# Side-chain swaps in a nanobody against MihF

The starting design was a nanobody modelled against the helices and adjoining loops of MihF, an integration host factor from Nocardioidaceae.

Target sequence: MTSQLGRVRARAKEEERRRQLLRRARLTEMLVIKALNALAQRGRGRRADVVAGEALRDLIGVEGVGLKEAVRLCRGEVDVAEFKRLSALGCPQSALTSTESDPKRP

Starting nanobody: QVQLVETGGGLVQPGGSLKLSCAASGSISSFAVVGWYRQAPGKQRELVATMFGSGTTYSEDSVKGRFTISRDNAKNTVYLQMNSLKPEDTAVYYCNANGYYDYDYDYWGQGTQVTVSS

Predicted complex (target, then binder):
Amino acid sequence: MTSQLGRVRARAKEEERRRQLLRRARLTEMLVIKALNALAQRGRGRRADVVAGEALRDLIGVEGVGLKEAVRLCRGEVDVAEFKRLSALGCPQSALTSTESDPKRP
Amino acid sequence: QVQLVETGGGLVQPGGSLKLSCAASGSISSFAVVGWYRQAPGKQRELVATMFGSGTTYSEDSVKGRFTISRDNAKNTVYLQMNSLKPEDTAVYYCNANGYYDYDYDYWGQGTQVTVSS
């Protein structure tokens, strides 16, 4: 080993990565519970569906949680099409159509 | 392209307060999440506070109760109110915003320095 300082820095970096992973998992768990509770209320009126859509949008706001993973985390309560339908309710349409300077290109 | 510009940093005594602002060149209501990160010398950048589209917030335990994230969609600005500041809060603070669905829009500001010292 070339230095004890190098070992201390490597350990600190590894622990920070572990803390980041644990934080992400806690955020995801919180938002999944919120989403499942909101989904249980859907179909009781437009307001309930809007609340479900908000919860679904929050879930895909977590780094590393894309559409496929978010649908999987909802454990069959929604498919991709219903996820997208609910998540668009009450969301500003102009915000979703993006800008000329930043569209994703194939 | 959205640009994020942080302001409000500076030198403050322990126990003091600062309010950071992050002005966006585009509509912040289009983002799935906005947030504040910080990076102290020799450390990795860490999340401080985040706000999702619904208004749901999360704060790190080290700042919980002292820092409050907020936003004003009409002004396209995100804020971080920092109270009871401590020397360990000294860092460069960065504003971050991400888009919906697939994280196509990962935007960062250039940062603003916050120094807490006697």
């Amino acid at each position: 080993m070339t230095s004890q300082l190098g070992r201390v820095r490597a350990r600190a970096k590894e622990e920070e990565r572990r803390r980041q992973l644990l934080r992400r998992a806690r955020l995801t768990e919180m938002l999944v519970i919120k989403a499942l509770n909101a989904l249980a209320q859907r179909g009781r009126g437009r307001r309930a569906d809007v609340v479900a859509g908000e919860a679904l949008r929050d879930l895909i706001g977590v780094e590393g949680v894309g559409l496929k993973e978010a649908v999987r985390l909802c454990r069959g309560e929604v498919d991709v099409a219903e996820f997208k339908r609910l998540s668009a309710l009450g969301c500003p349409q102009s915000a979703l159509t993006s800008t000329e300077s930043d569209p994703k290109r194939p | 392209q959205v640009q994020l510009v942080e302001t409000g940093g500076g030198l403050v005594q322990p126990g003091g307060s600062l309010k950071l602002s992050c002005a966006a060149s585009g509509s912040i209501s289009s983002f799935a999440v906005v947030g504040w990160y910080r990076q102290a010398p020799g450390k990795q950048r860490e999340l401080v506070a985040t706000m999702f589209g619904s208004g749901t917030t999360y704060s790190e335990d080290s700042v919980k109760g002292r820092f409050t994230i907020s936003r004003d969609n009409a002004k396209n600005t995100v804020y971080l109110q920092m109270n009871s500041l401590k020397p360990e809060d000294t860092a460069v603070y960065y504003c971050n915003a991400n888009g919906y669905y697939d994280y196509d829009y990962d935007y960062w500001g250039q940062g603003t320095q916050v120094t807490v010292s006697s």

All structures and effects on binding were computed, not measured. Numbering runs sequentially along each chain and follows no antibody scheme.

In CDR2, Phe52 lay against target Leu31, Asp58, Gly61 and Val62, while Ser54 hydrogen-bonded to target Lys34 and Asp58. In CDR3, Tyr100, Tyr101 and Tyr103 met the target around Arg57, Ile60 and Glu63. Framework Glu60 formed a salt bridge with target Arg23. Each design below was made from, and compared with, the best so far, called the template.

## N98R

Predicted affinity increased with the CDR3 swap N98R. Asn98 had no stable partner, whereas the longer arginine reached target Glu63 and hydrogen-bonded to the backbone of target Gly61, a plausible source of the gain. This design became the template.

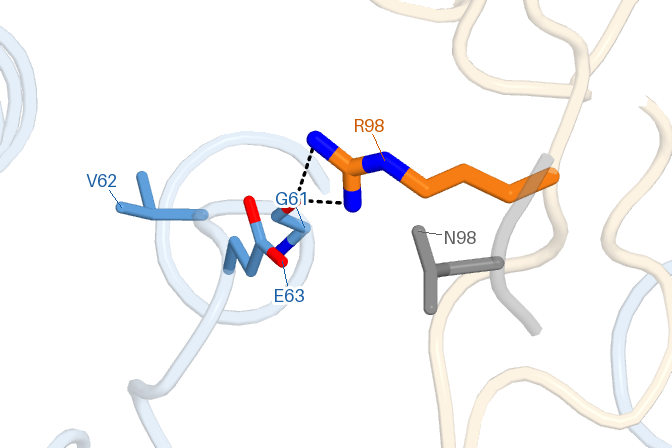
N98R beside target Gly61, Val62 and Glu63, with the old side chain gray, the new one orange and target residues blue. Each close-up shows one of several predicted models, with close polar atoms joined by dashes; the discussion ignores those that don't recur across predictions.

## G53Y

The CDR2 swap G53Y was computed to be about neutral. Gly53 had grazed target Asp58; tyrosine made a backbone hydrogen bond there, lay against target Glu54 and hydrogen-bonded to target Arg57. The binder shifted, however, and its Phe31 and Tyr100 lost contacts, perhaps offsetting these additions. The template kept glycine.

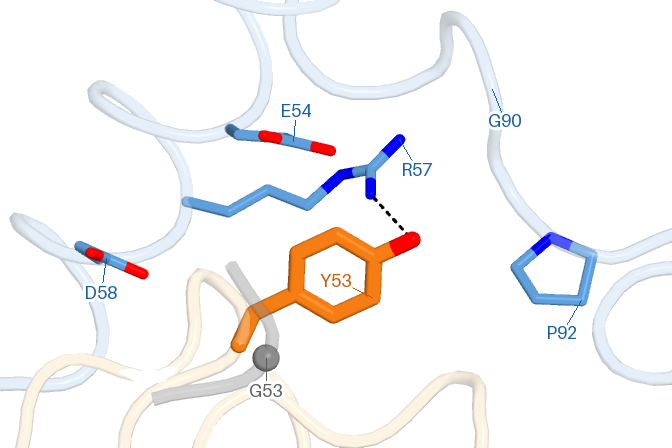
G53Y beside target Glu54, Arg57 and Asp58.

## Y100G

The calculation favored Y100G in CDR3. Tyr100 had rested on target Arg57, Ile60 and Gly61, and glycine made only glancing contacts. Yet binder Tyr101 and Asp102 gained hydrogen bonds to the backbone of target Leu67, suggesting that the benefit came through the neighbors. The swap was kept.

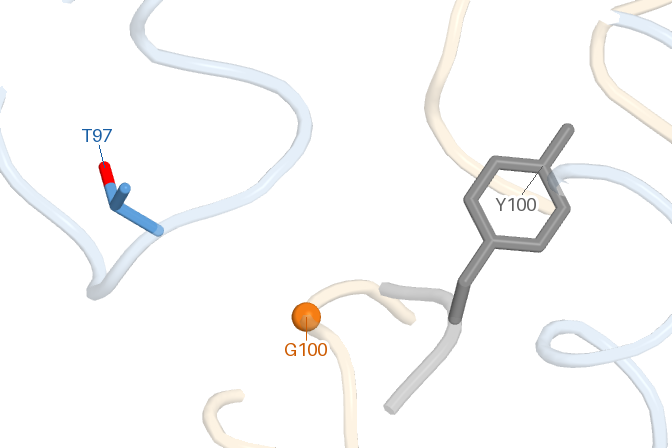
Y100G near target Thr97, with the old binder laid onto the new pose.

## S29K/G100S

Combining S29K in CDR1 with G100S lowered predicted affinity. Lys29 reached target Ala95, where serine had no steady partner, and Ser100 only brushed target Ile60. Binder Tyr101 lost its contacts with target Leu67 and Lys84. That loss may explain the result, but neither swap could be blamed alone. Both were dropped.

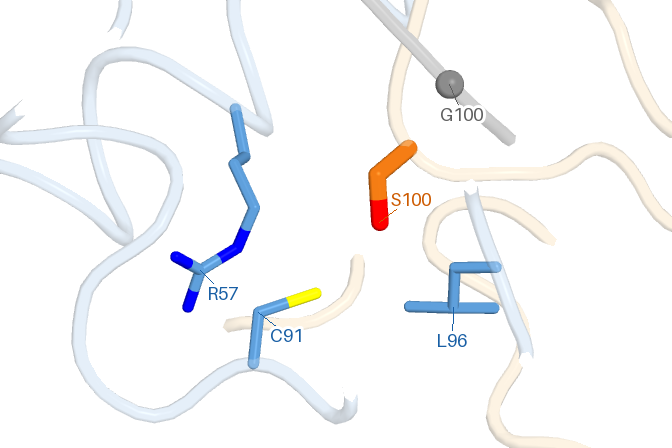
G100S near target Arg57, Cys91 and Leu96, with the old binder laid onto the new pose.

## S29A

The predicted effect of S29A was negative. Alanine added just a faint touch on target Pro92, while the binder moved and its Phe31 left target Cys91, Pro92 and Ala95. Ser29, which may have supported the loop indirectly, was retained.

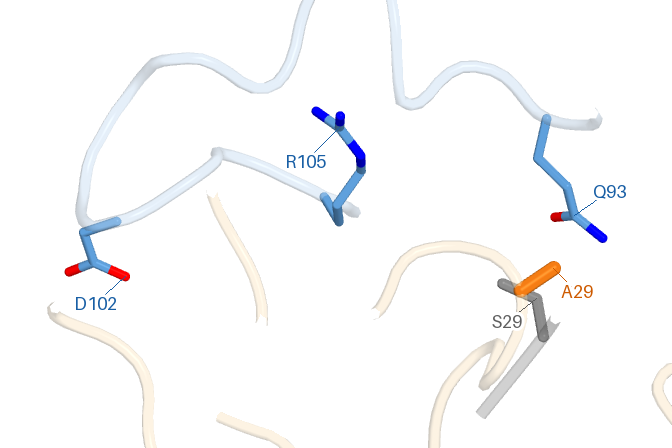
S29A near target Gln93, Asp102 and Arg105.

## Y101W

Y101W in CDR3 was computed to be unfavorable. Tryptophan still met target Ile60 and Leu67, but lacked the tyrosine's hydrogen bonds to target Ser87 and the Leu67 backbone. Binder Phe31 also lost contacts. The larger ring probably fitted this site less well, and Tyr101 stayed.

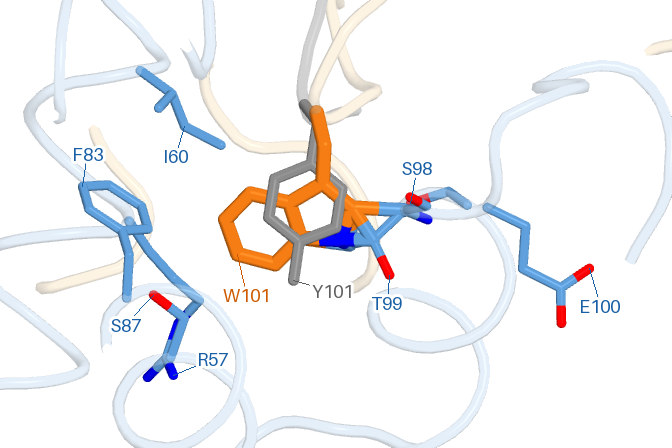
Y101W among target Ile60, Phe83 and Ser87.

## F52V

Predicted affinity fell sharply with F52V in CDR2. Phenylalanine had spanned target Leu27, Leu31, Asp58, Gly61 and Val62; with valine, the binder could not be placed reliably. A short, branched side chain presumably could not cover this largely nonpolar patch. The swap was rejected.

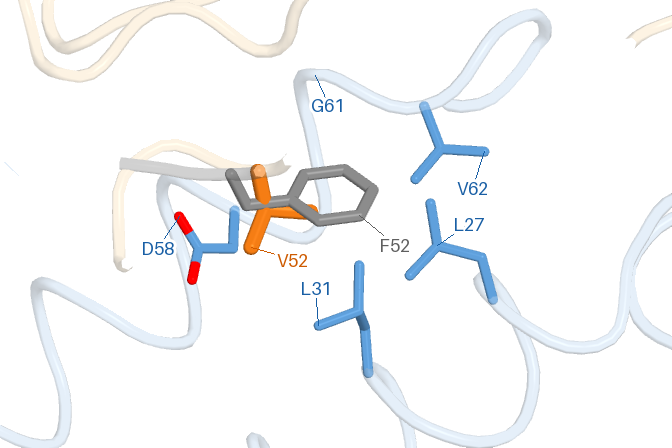
F52V with target Leu27, Leu31, Asp58, Gly61 and Val62.

## V33T/S54R

The pairing of V33T in CDR1 and S54R in CDR2 was disfavored by the calculation. Thr33 touched target Gly61 as valine had. Arg54 traded the serine's hydrogen bonds to target Asp58 for a salt bridge with target Glu54. In the shifted complex, binder Phe52 lost target Gly61 and Val62, and binder Thr56 lost target Lys34. The new contacts apparently did not compensate, and neither swap was kept.

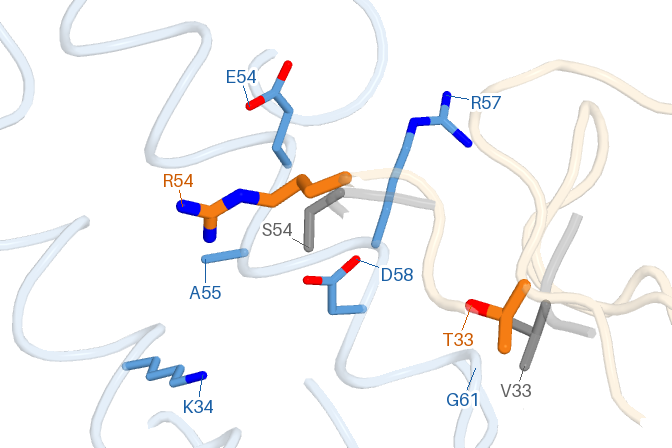
V33T/S54R with target Lys34, Glu54, Asp58 and Gly61.

## R98N

The reversion R98N caused a large decrease in predicted affinity. Asparagine replaced neither the arginine's hydrogen bond to target Gly61 nor its contact with target Glu63, and the binder changed position. This agreed with the first design, and Arg98 remained.

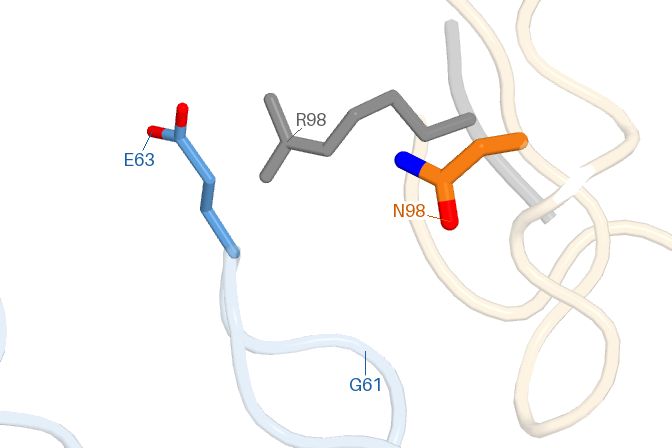
R98N beside target Gly61 and Glu63.

## G53Y

On the template now carrying Gly100, G53Y was computed to be favorable. Where glycine had scarcely met the target, tyrosine lay along target Glu54 and Arg57 and made a backbone hydrogen bond to target Asp58. Binder Phe31 again lost contacts, but this time the pose held, which may explain the different outcome. Tyr53 joined the template.

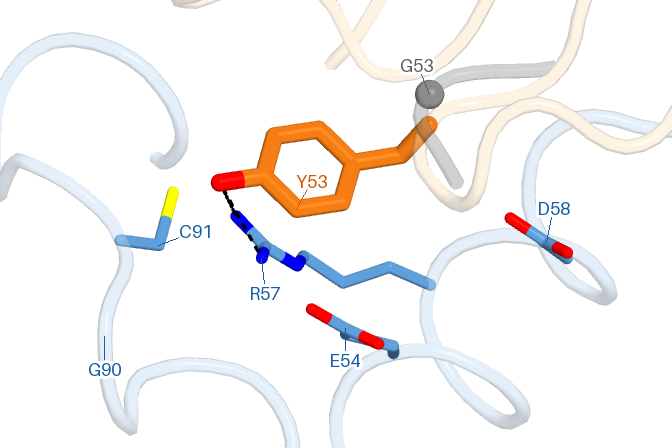
G53Y with target Glu54, Arg57, Asp58 and Cys91.

## V33A/Y103R

Predicted affinity rose when V33A was combined with Y103R in CDR3. Ala33 preserved the contact with target Gly61. Tyr103 had hydrogen-bonded to the target backbone from Val62 to Val65, whereas arginine found no lasting partner, and binder Asp102 lost its bond to target Leu67. In exchange, binder Tyr37 and Arg98 engaged target Glu63, and binder Ala32 met target Ile60. These mixed changes did not clearly explain the gain. Both swaps were carried forward, their separate effects unknown.

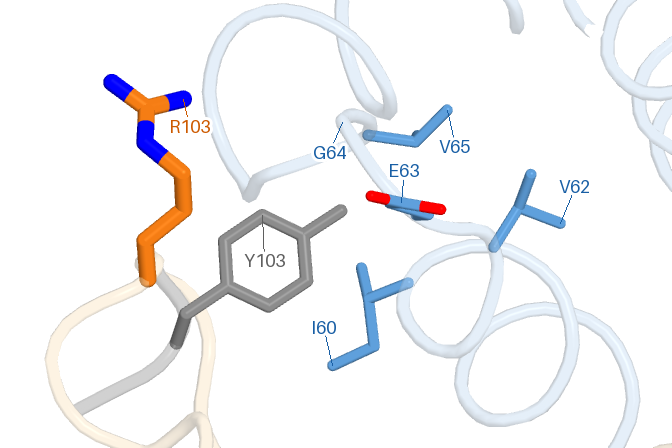
Y103R beside target Val62, Glu63, Gly64 and Val65.

## Y101F

Y101F left predicted affinity essentially unchanged. Removing the hydroxyl cost the hydrogen bond to target Ser87, but the ring still sat against target Ile60, Phe83 and Lys84. Taken with Y101W, this suggested that ring fit mattered more than the hydroxyl. The template kept tyrosine.

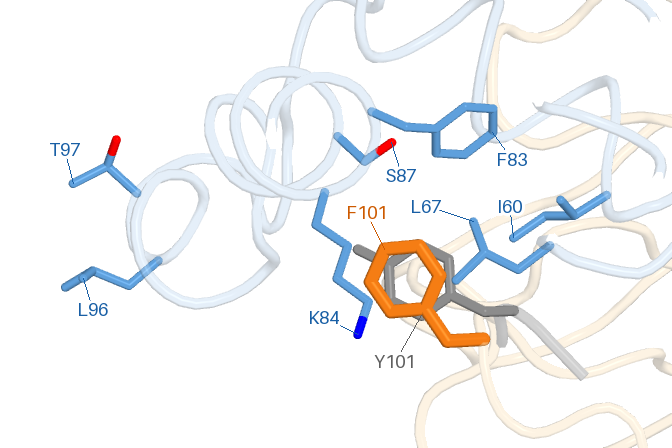
Y101F among target Ile60, Phe83, Lys84 and Ser87.

## A32N

A32N in CDR1 had a positive predicted effect. Asparagine kept the alanine's contact with target Ile60 and added a hydrogen bond to target Arg57, whose guanidinium group is a natural donor for an amide oxygen. Binder Asp102 also regained its bond to the target Leu67 backbone. Either addition may have helped, and the swap was adopted.

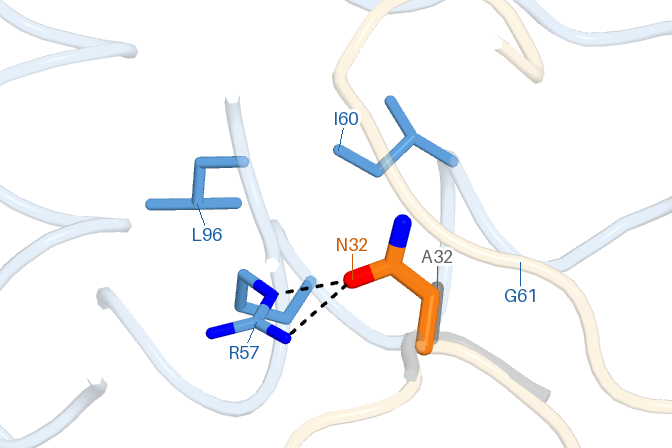
A32N beside target Arg57, Ile60 and Gly61.

## R98E

The charge reversal R98E was neither favored nor disfavored by the calculation. Arginine had leaned on target Glu63; glutamate met target Gly61 instead, and binder Tyr37 lost its bond to target Glu63. Positive charge here seemed dispensable in this template, which stayed as it was.

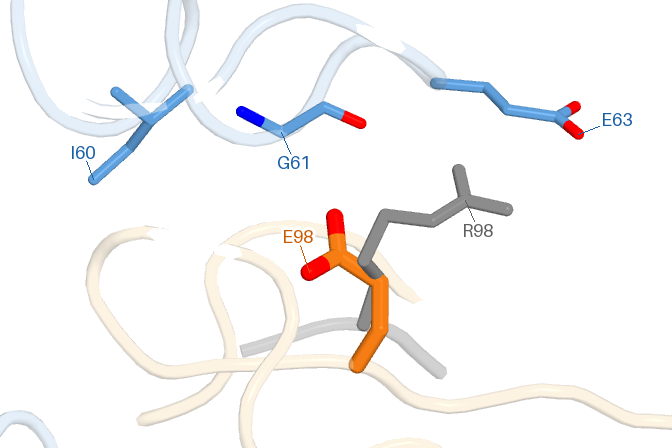
R98E near target Ile60, Gly61 and Glu63.

## S54Y

S54Y was computed to be strongly unfavorable. Serine's hydrogen bonds to target Lys34 and Asp58 gave way to tyrosine contacts elsewhere, including bonds to the backbone of target Ser87 and Gly90. The binder shifted, and its Tyr53 lost target Glu54 and Asp58. The bulky ring seemed incompatible with the original arrangement and was discarded.

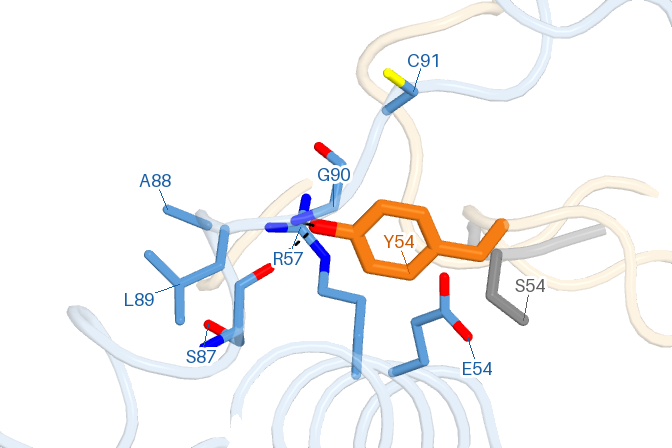
S54Y near target Glu54, Arg57, Ser87 and Gly90, with the old binder laid onto the new pose.

## R98S

Predicted affinity held about level with R98S. Serine gave up the contact with target Glu63 and only skimmed target Gly61. Given the earlier cost of R98N, either the intervening swaps had reduced the need for arginine or asparagine was particularly ill suited. Arg98 was left in place.

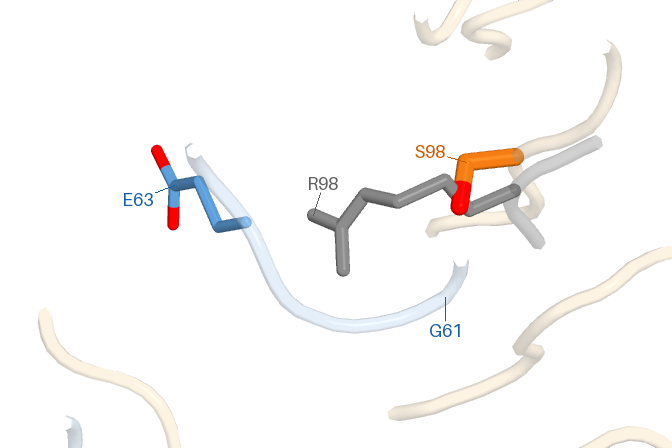
R98S beside target Gly61 and Glu63.

## Y53G

Predicted affinity decreased with the reversion Y53G. Glycine kept the backbone bond to target Asp58 but lost the ring's contacts with target Glu54, Arg57 and Cys91. Binder Ser30 and Asn32 also lost their hydrogen bonds to target Arg57, suggesting that the ring had helped position that arginine. Tyr53 stayed.

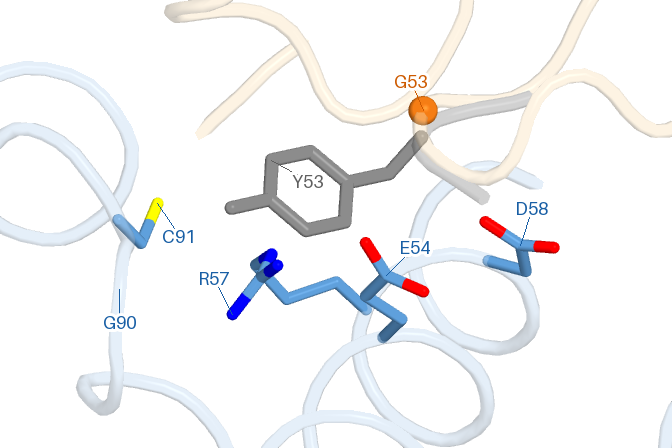
Y53G with target Glu54, Arg57, Asp58 and Cys91.

## S54P

The predicted effect of S54P was strongly negative. Serine had bonded to target Lys34 and Asp58, and the proline design gave no dependable model of the complex. Proline lacks both a hydroxyl and a backbone NH, so it probably could not sustain those bonds. It was not adopted.

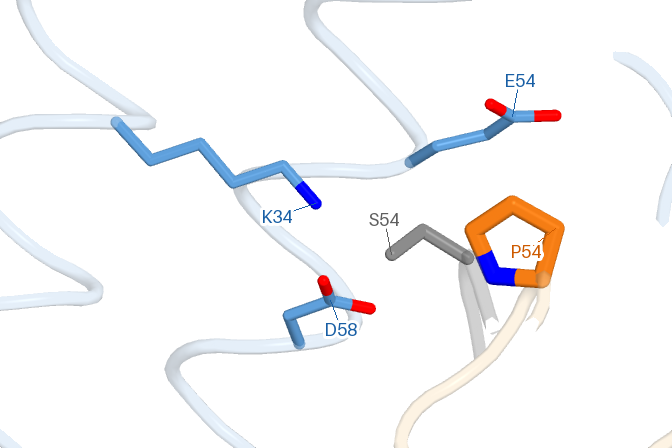
S54P near target Lys34, Glu54 and Asp58, with the variant laid onto the earlier design's pose.

## G100W

G100W made little difference to predicted affinity. Glycine's backbone bond to target Ala95 was replaced, in a shifted pose, by ring contacts with target Ser101, Asp102 and Pro103. Binder Tyr101 lost its backbone bond to target Leu67. Gains and losses apparently balanced, so size alone could not explain the behavior of position 100. Glycine was retained.

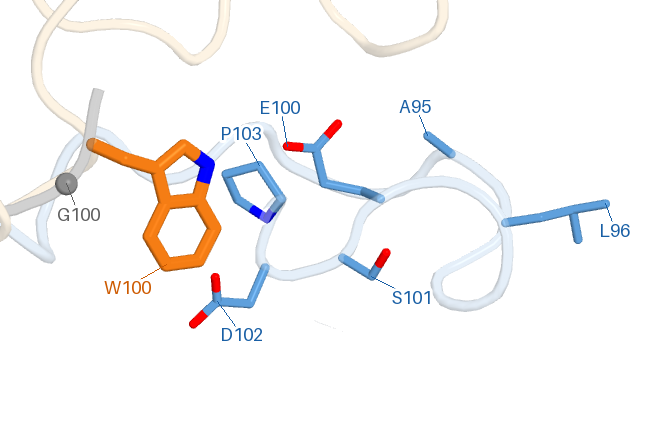
G100W with target Ala95, Ser101, Asp102 and Pro103.

## A32N/V33A/G53Y/N98R/Y100G/Y103R

The best design overall was the template established by A32N. Its interface was modelled with confidence, and its predicted affinity was far above that of the start.

Final nanobody: QVQLVETGGGLVQPGGSLKLSCAASGSISSFNAVGWYRQAPGKQRELVATMFYSGTTYSEDSVKGRFTISRDNAKNTVYLQMNSLKPEDTAVYYCNARGGYDRDYDYWGQGTQVTVSS

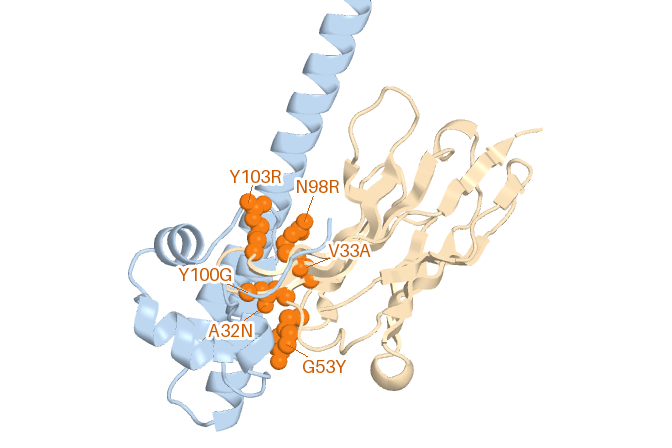
The final complex, with the target pale blue, the binder pale orange and side chains that differ from the start as orange spheres.

Against this target, the predictions favored a CDR2 anchor: a broad aromatic side chain at 52 over target Leu27, Leu31 and Val62, and a small hydrogen-bonding serine at 54 facing target Lys34 and Asp58. With Gly100 in place, they also favored tyrosine at 53 and then asparagine at 32, both engaging target Arg57.

In CDR3, they favored a tyrosine or phenylalanine ring at 101 against target Ile60 and Lys84, and glycine over tyrosine at 100, although tryptophan was tolerated there. Arginine was preferred to asparagine at 98, but glutamate and serine served about as well in the final template. Ala33 and Arg103 were supported only as a pair.

The calculations argued most strongly against shrinking binder Phe52 to valine, placing tyrosine or proline at 54 and, in the template tested, returning to asparagine at 98. Tryptophan at 101, alanine at 29 and removal of the ring at 53 carried smaller predicted costs.